Researcher: The target is an antitoxin Xre/MbcA/ParS-like toxin-binding domain-containing protein: MDIETWNKYVDCFRKEFDSCDFKDELINVCGGYDDVACAVFFHTRSNAIKWMNSKLPALENKIPRQEIDNGNIISVRKVILRMPC

The starting antibody Fv, numbered sequentially along each chain, is: VH: EVQLVQSGAEVKKPGASVKVSCKASGYTSTYAIDHWVRQAPGQGLEWIGGINLTKGVIKYRQKFQGRVTMTADTSTSTVYMELSSLRSEDTAVYYCAREEYDIFLVPYTTIFEVWGQGTLVTVSS VL: DVQVTQSPSSLSASVGDRVTITCRSSQSLVDDDGDKYLSWYLHKPGKAPQLLIYEASTRASGVPDRFSGSGSGTDFTLTISSLQPEDFATYYCMQGYQTPLTFGQGTKVEIK

Predicted starting complex, target first:
Amino acid sequence: MDIETWNKYVDCFRKEFDSCDFKDELINVCGGYDDVACAVFFHTRSNAIKWMNSKLPALENKIPRQEIDNGNIISVRKVILRMPC
Amino acid sequence: EVQLVQSGAEVKKPGASVKVSCKASGYTSTYAIDHWVRQAPGQGLEWIGGINLTKGVIKYRQKFQGRVTMTADTSTSTVYMELSSLRSEDTAVYYCAREEYDIFLVPYTTIFEVWGQGTLVTVSS
Amino acid sequence: DVQVTQSPSSLSASVGDRVTITCRSSQSLVDDDGDKYLSWYLHKPGKAPQLLIYEASTRASGVPDRFSGSGSGTDFTLTISSLQPEDFATYYCMQGYQTPLTFGQGTKVEIK
Repeated sequence: MDIETWNKYVDCFRKEFDSCDFKDELINVCGGYDDVACAVFFHTRSNAIKWMNSKLPALENKIPRQEIDNGNIISVRKVILRMPC
Repeated sequence: EVQLVQSGAEVKKPGASVKVSCKASGYTSTYAIDHWVRQAPGQGLEWIGGINLTKGVIKYRQKFQGRVTMTADTSTSTVYMELSSLRSEDTAVYYCAREEYDIFLVPYTTIFEVWGQGTLVTVSS
Repeated sequence: DVQVTQSPSSLSASVGDRVTITCRSSQSLVDDDGDKYLSWYLHKPGKAPQLLIYEASTRASGVPDRFSGSGSGTDFTLTISSLQPEDFATYYCMQGYQTPLTFGQGTKVEIK
């Protein structure tokens, strides 16, 4: 998936991210990647930080925050794209 | 365990509108899509549309676009379907059905695991 | 739109019979990860539909072992290995691959 397609996807959610009461904390948990924070908030709402710190079967039981820290942000973005709208 | 309870039967004249409610109770997931499906006499099941309760995303089958409105009241765990400009062909049993999903178990396939009891809407002159 | 077509439209059978219902889709219901967006429902008059099978072959909770699903791509099958009195109903397949979500026309299973 190219970054241009990802950015267009995320742009659909940016207005709703303004409603996030824990915006700065979530961005920090996402390694400073506000695109990931924005998308995770849209899909998971109040569970966004928990989601970022949980082992996910779709991520081979790895933790999204740790995958970002390890340079594997593309894998995290792919899991986000599979969530139901 | 989730239960869906729908509003009672309605009799309407052509040209009127009907609003059917569907209230969720019991143990429920935060992440759900509520769908509306109808069955006209002697016909099969027909999907009308769905509303994602968490995200507010709404999708309608094209043939109902412009006549159907789906809304939700999260404080009462109730979704609504309003169908306007009723015709005799709209006589049917209307079901709500819930798709619950687990954000920690992505990917997920769409299924209707829980159904309301149905609401008969009769449109007659 | 994705269309799904069931065969047969109706059938007559006796208790203990093996029943096979097919569902054919106008396009593949399998995504790049191998997930199969086909489910089966049972519907009796005056009752809500009941989920039987999802993801083509997985039985829903509480569904008896006599119900099984199979298939991939565009061709799917529901099998009832030994028909019971409570199984006389109309059966529907549904594709969940894309909106609008669509059901087959139904297969009525009647007592012989």

Modeller: All structures and outcomes here are computed predictions, not measurements.

Researcher: The first round makes heavy K55R and P107A with light D33G. Heavy Lys55 touches the target's Phe42, His43, Pro84 and Cys85; the other two meet its Arg82. Say whether this raises binding.

Modeller: It doesn't; predicted binding falls. The new arginine keeps target Phe42 and His43 but loses Cys85 and the hydrogen bond to Pro84's backbone. Alanine and glycine only graze target Arg82. Either loss could contribute.

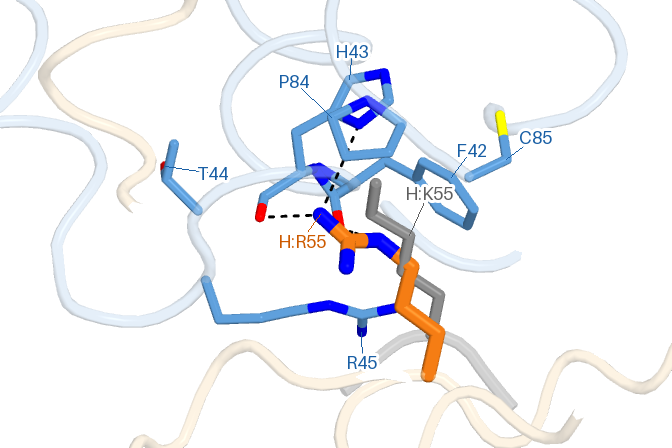
Heavy K55R near target Phe42, His43 and Pro84, with the old side chain gray, the new orange and the target blue. Only one of the repeated predictions is pictured each time, with dashes for its possible hydrogen bonds; some don't hold up in repeat predictions, and the text doesn't count them.

Researcher: Heavy Y31S, N52L and K55T replace residues that hydrogen-bond to target Thr44, Asn47, Cys85, His43 and Pro84. Is binding predicted to strengthen or weaken?

Modeller: To weaken. Serine makes no lasting contact, leucine rests against target Pro84 and Cys85, and threonine keeps only Phe42. That packing probably cannot repay the lost hydrogen bonds.

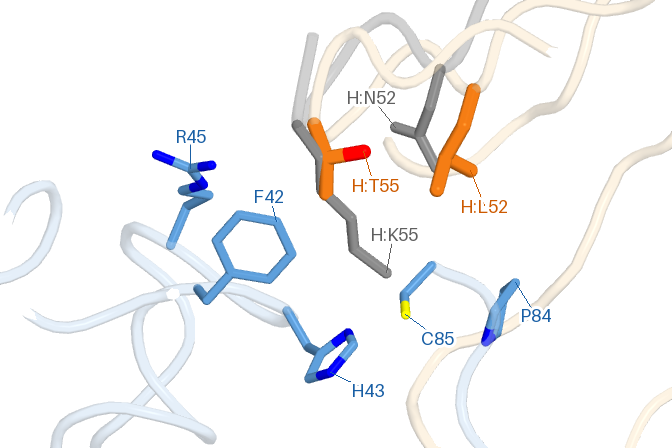
Heavy K55T and N52L near target Phe42, Pro84 and Cys85.

Researcher: Heavy Y31T, F104S and V106W alter contacts with target Thr44, Trp51 and Met83, respectively. Do they damage the interface?

Modeller: Yes, binding likely suffers badly, and no reliable pose emerges. Removing the ring from target Trp51 is one plausible cause.

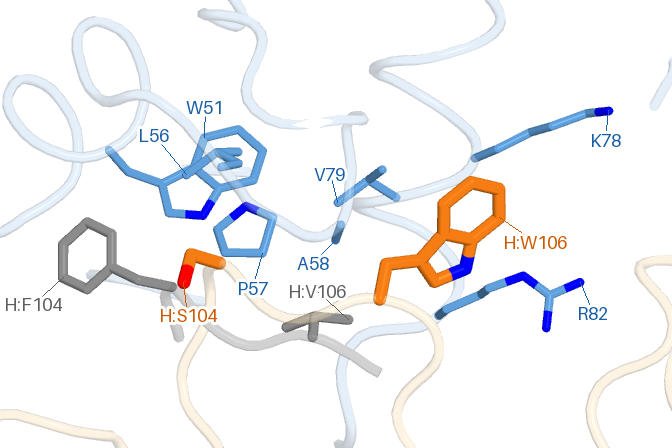
Heavy F104S and V106W near target Trp51, Leu56 and Arg82.

Researcher: Heavy T54S and F104H with light D33L change the partners of target Arg45, Trp51 and Arg82. Does binding rise?

Modeller: No, predicted binding drops steeply, leaving the pose uncertain. Histidine may be too polar to replace phenylalanine beside target Trp51 and Leu56.

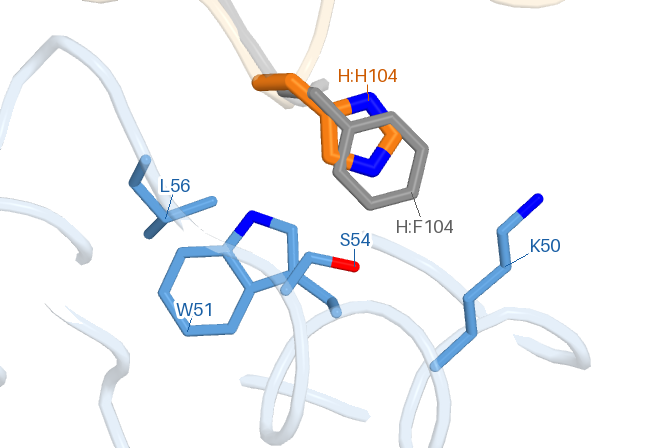
Heavy F104H near target Lys50, Trp51, Ser54 and Leu56.

Researcher: Next come heavy Y31S, I103K and V106A, where the old residues meet target Thr44, Trp51 and Met83. Stronger or weaker?

Modeller: Predicted to be much weaker, with no trustworthy placement. Lysine may bring an unwelcome charge where isoleucine lies against target Thr44 and Trp51.

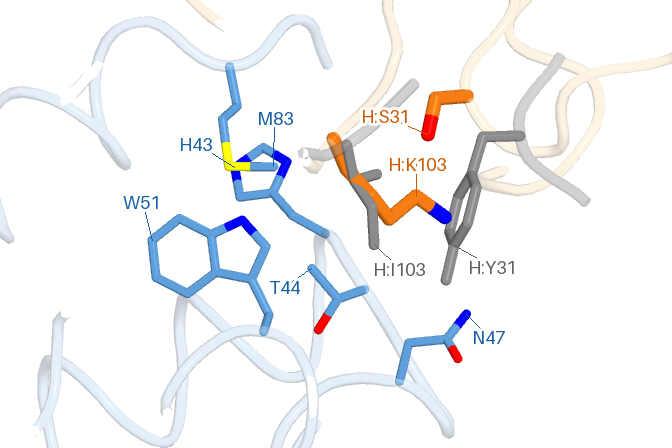
Heavy I103K and Y31S near target Thr44, Asn47 and Trp51.

Researcher: Heavy Y31V, N52P and Y108M replace residues touching target Thr44, Cys85 and Pro84. Can you tell me whether the interface suffers?

Modeller: It likely suffers greatly, and the new contacts are unresolved. Proline cannot offer asparagine's hydrogen bond to the backbone of target Cys85, which may contribute.

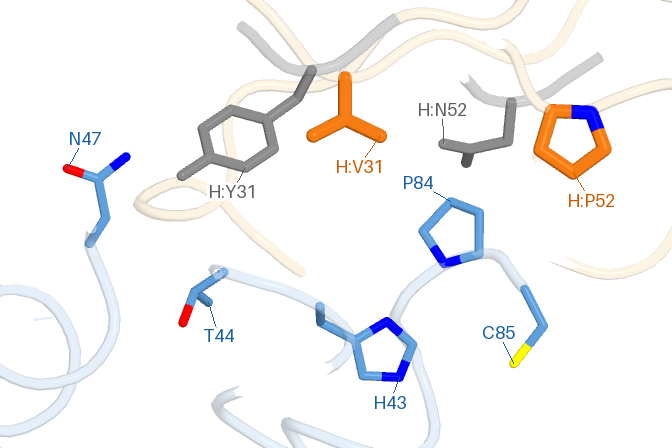
Heavy Y31V and N52P near target Thr44, Asn47 and Cys85.

Researcher: Heavy Y31P and T54I with light D35T change contacts with target Thr44 and Arg45, and a salt bridge to Arg82. Say whether binding improves.

Modeller: It doesn't; modelled binding is far lower, without a dependable pose. Proline might distort its loop, and threonine lacks the charge for that bridge.

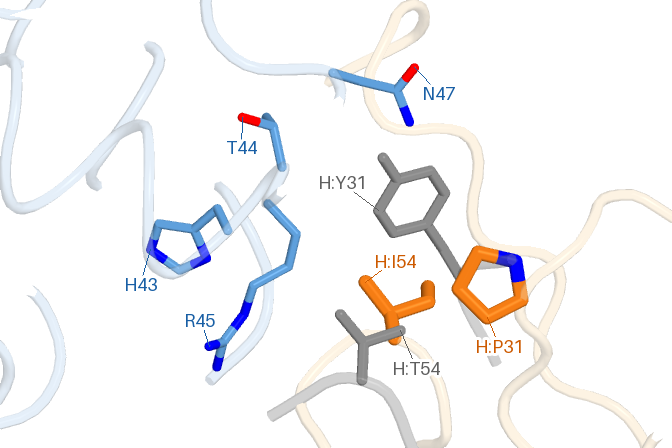
Heavy Y31P and T54I near target Thr44, Arg45 and Asn47.

Researcher: Take heavy L105E and Y108F with light D33Y. The originals touch target Pro57 and Pro84 and form a salt bridge with Arg82. Does binding strengthen or weaken?

Modeller: It is predicted to strengthen, so all three replacements enter the baseline. Light Tyr33 lies against target Arg82, while heavy Glu105 only brushes target Pro57 and heavy Phe108 has no stable contact. Heavy Val106 gains target Pro57, and heavy Phe104 loses target Leu56. A ring may suit arginine's flat, charged end, but the contacts don't clearly explain the gain.

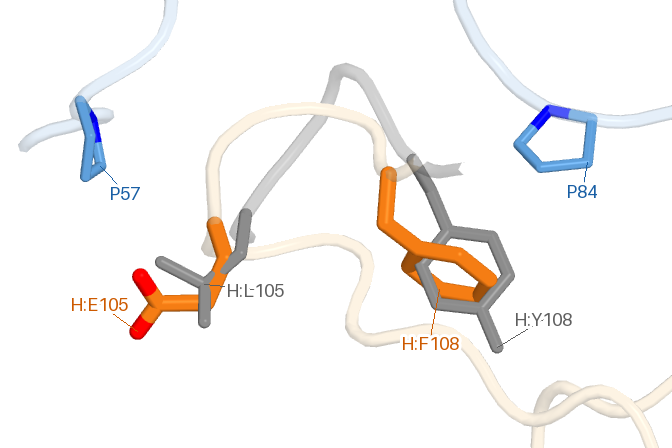
Heavy Y108F and L105E near target Pro57 and Pro84.

Researcher: Heavy Y31F and K55V with light D35W replace polar partners of target Asn47, His43 and Arg82. Is that damaging?

Modeller: Yes, binding likely falls far below the new baseline, with no credible pose. Giving up hydrogen bonds and a salt bridge together may cost too much.

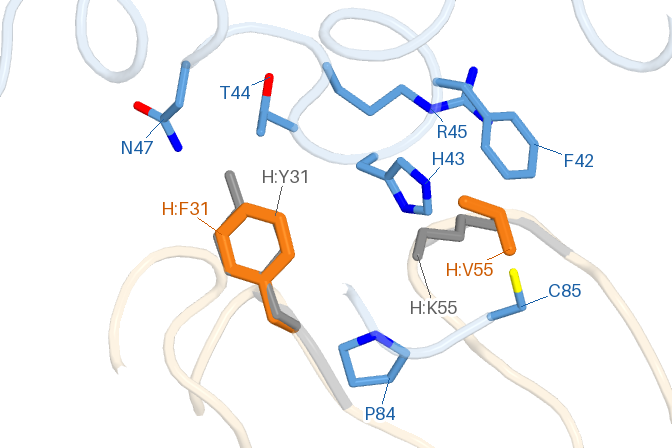
Heavy K55V and Y31F, laid onto the earlier design's pose, near target His43, Thr44 and Pro84.

Researcher: Now heavy S29N and T54N with light Y33D. The serine has no regular partner, the threonine skims target His43 and Arg45, and the tyrosine meets Arg82. Does this raise binding?

Modeller: No, it lowers predicted binding. The asparagines make little or no contact, and heavy Val106 loses target Pro57. Light Asp33 regains its salt bridge to target Arg82, so tyrosine's packing may be worth more than that charge pair.

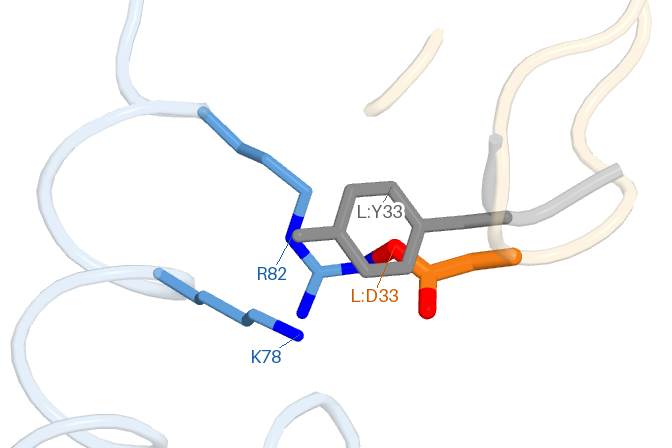
Light Y33D near target Lys78 and Arg82.

Researcher: In heavy I103V, V106T and P107H, the isoleucine touches target Thr44 and Trp51, the valine Pro57 and Ala58, and the proline nothing consistently. Stronger or weaker?

Modeller: Neither; predicted binding stays about the same, and the baseline stands. Heavy Val103 keeps isoleucine's contacts and adds target Met83, heavy Thr106 makes a backbone hydrogen bond to target Arg82, and heavy His107 stays free. Valine probably preserves the hydrophobic fit.

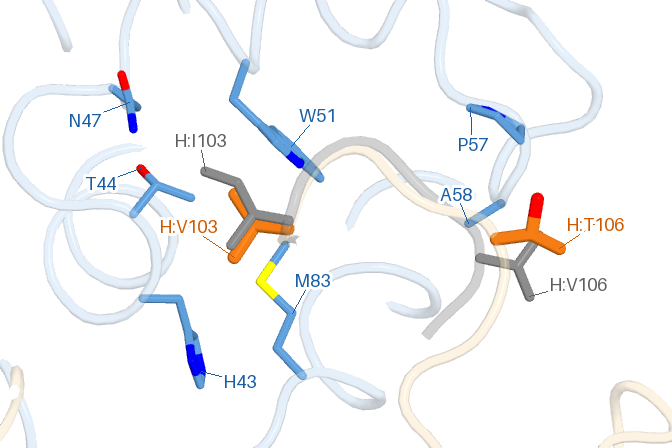
Heavy I103V and V106T near target Trp51, Pro57 and Met83.

Researcher: Heavy K55N, Y101L and E105I affect hydrogen bonds to target His43 and Pro84, packing against Pro84, and a faint contact with Pro57. Do they harm the interface?

Modeller: Yes, binding likely suffers severely, and no pose is convincing. The shorter asparagine and leucine may fail to reach the target around Pro84.

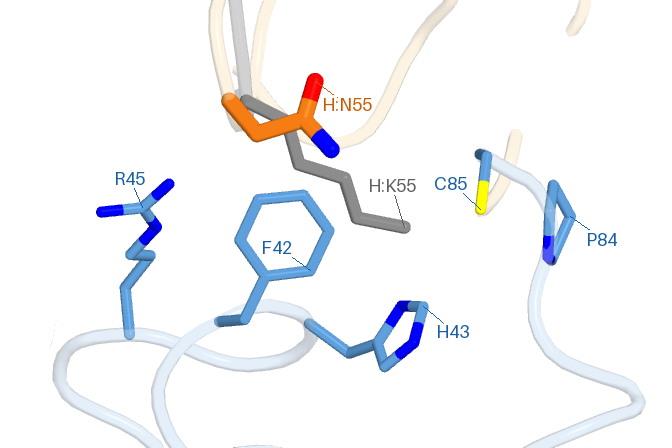
Heavy K55N, laid onto the earlier design's pose, near target His43 and Pro84.

Researcher: Consider heavy Y31F and V106G with light Q98E. The tyrosine hydrogen-bonds to target Thr44 and Asn47, the valine meets Pro57 and Ala58, and the glutamine has no settled contact. Say whether binding rises.

Modeller: It does in the prediction, making this the baseline. Heavy Phe31 still rests on target Thr44, while the glycine and glutamate make no persistent contact. Heavy Val57 gains target Cys85, and heavy Ile103 gains target Asn47. The hydroxyl seems dispensable, so heavy Y31F's earlier companions probably caused that round's drop. No single replacement can take the credit here.

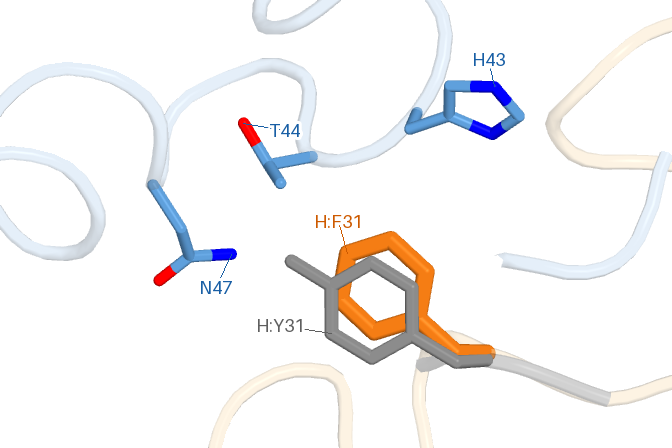
Heavy Y31F near target His43, Thr44 and Asn47.

Researcher: Heavy T54K and E105M with light Y33E replace residues against target Arg45, Pro57, and both Lys78 and Arg82. Is binding expected to strengthen or weaken?

Modeller: Expected to weaken. Heavy Lys54 loses a backbone hydrogen bond and scarcely reaches target Arg45. Methionine keeps target Pro57, and glutamate keeps Arg82 but loses Lys78. Both losses plausibly matter.

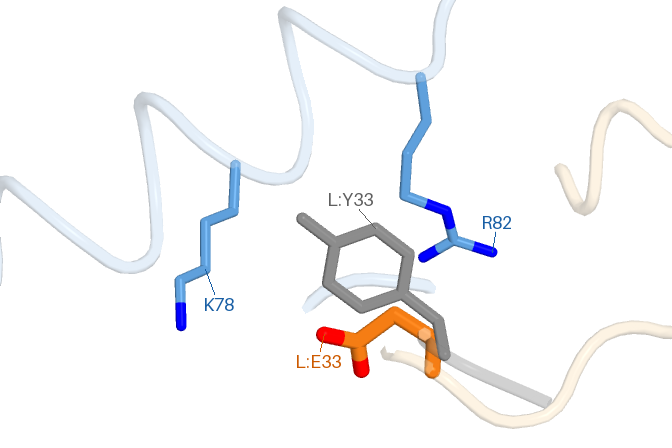
Light Y33E near target Lys78 and Arg82.

Researcher: Heavy K55Q and E105I with light D35W change the partners of target His43 and Pro84, Pro57, and Arg82. Would you say they damage the interface?

Modeller: Yes, binding likely suffers. Glutamine touches target Phe42 and Cys85 without lysine's hydrogen bonds, isoleucine grazes Pro57 and Ala58, and tryptophan trades the Arg82 salt bridge for contact with Ala58. Heavy Thr54 also loses its bond to target Arg45. The missing polar contacts probably outweigh the new packing.

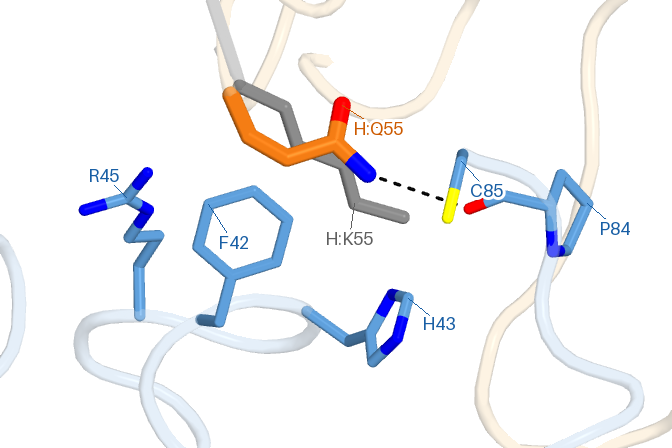
Heavy K55Q near target Phe42, His43 and Cys85.

Researcher: Which design comes out best?

Modeller: The one carrying heavy Y31F, L105E, V106G and Y108F with light D33Y and Q98E. Its predicted binding is far better than the start's, with moderate confidence in the interface: VH: EVQLVQSGAEVKKPGASVKVSCKASGYTSTFAIDHWVRQAPGQGLEWIGGINLTKGVIKYRQKFQGRVTMTADTSTSTVYMELSSLRSEDTAVYYCAREEYDIFEGPFTTIFEVWGQGTLVTVSS VL: DVQVTQSPSSLSASVGDRVTITCRSSQSLVDDYGDKYLSWYLHKPGKAPQLLIYEASTRASGVPDRFSGSGSGTDFTLTISSLQPEDFATYYCMQGYETPLTFGQGTKVEIK

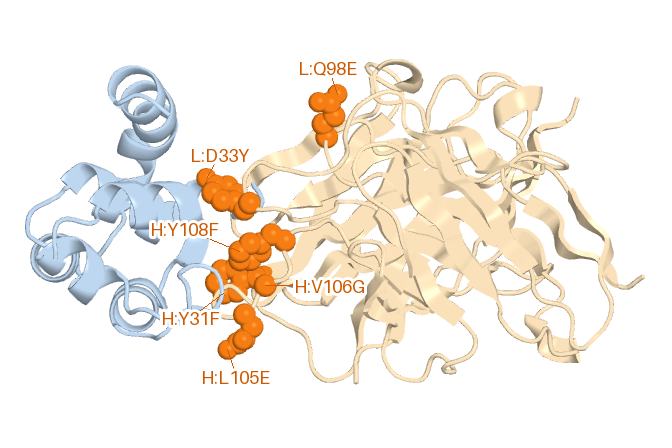
The final complex, with the target pale blue, the binder pale orange and the changed side chains as orange spheres.

Researcher: What does this target want from a binder?

Modeller: The predictions favor hydrophobic packing flanked by specific polar contacts. Heavy Ile103 and Phe104 bring a branched side chain and a ring to target Trp51. Other rings pair heavy Phe31 with target Thr44, heavy Tyr101 and Phe108 with target Pro84, and light Tyr33 with target Lys78 and Arg82. Heavy Asn52, Thr54 and Lys55 hydrogen-bond to target Cys85, Arg45, His43 and Pro84, while light Asp35 supplies the acid for target Arg82.

Because replacements come in groups, individual preferences remain inferences. Still, every variant replacing heavy Asn52, Thr54, Lys55 or Phe104, or light Asp35, is predicted to bind worse. The predictions also discourage a nonaromatic residue at heavy 31 or lysine at heavy 103, while heavy 106 can do without a side chain.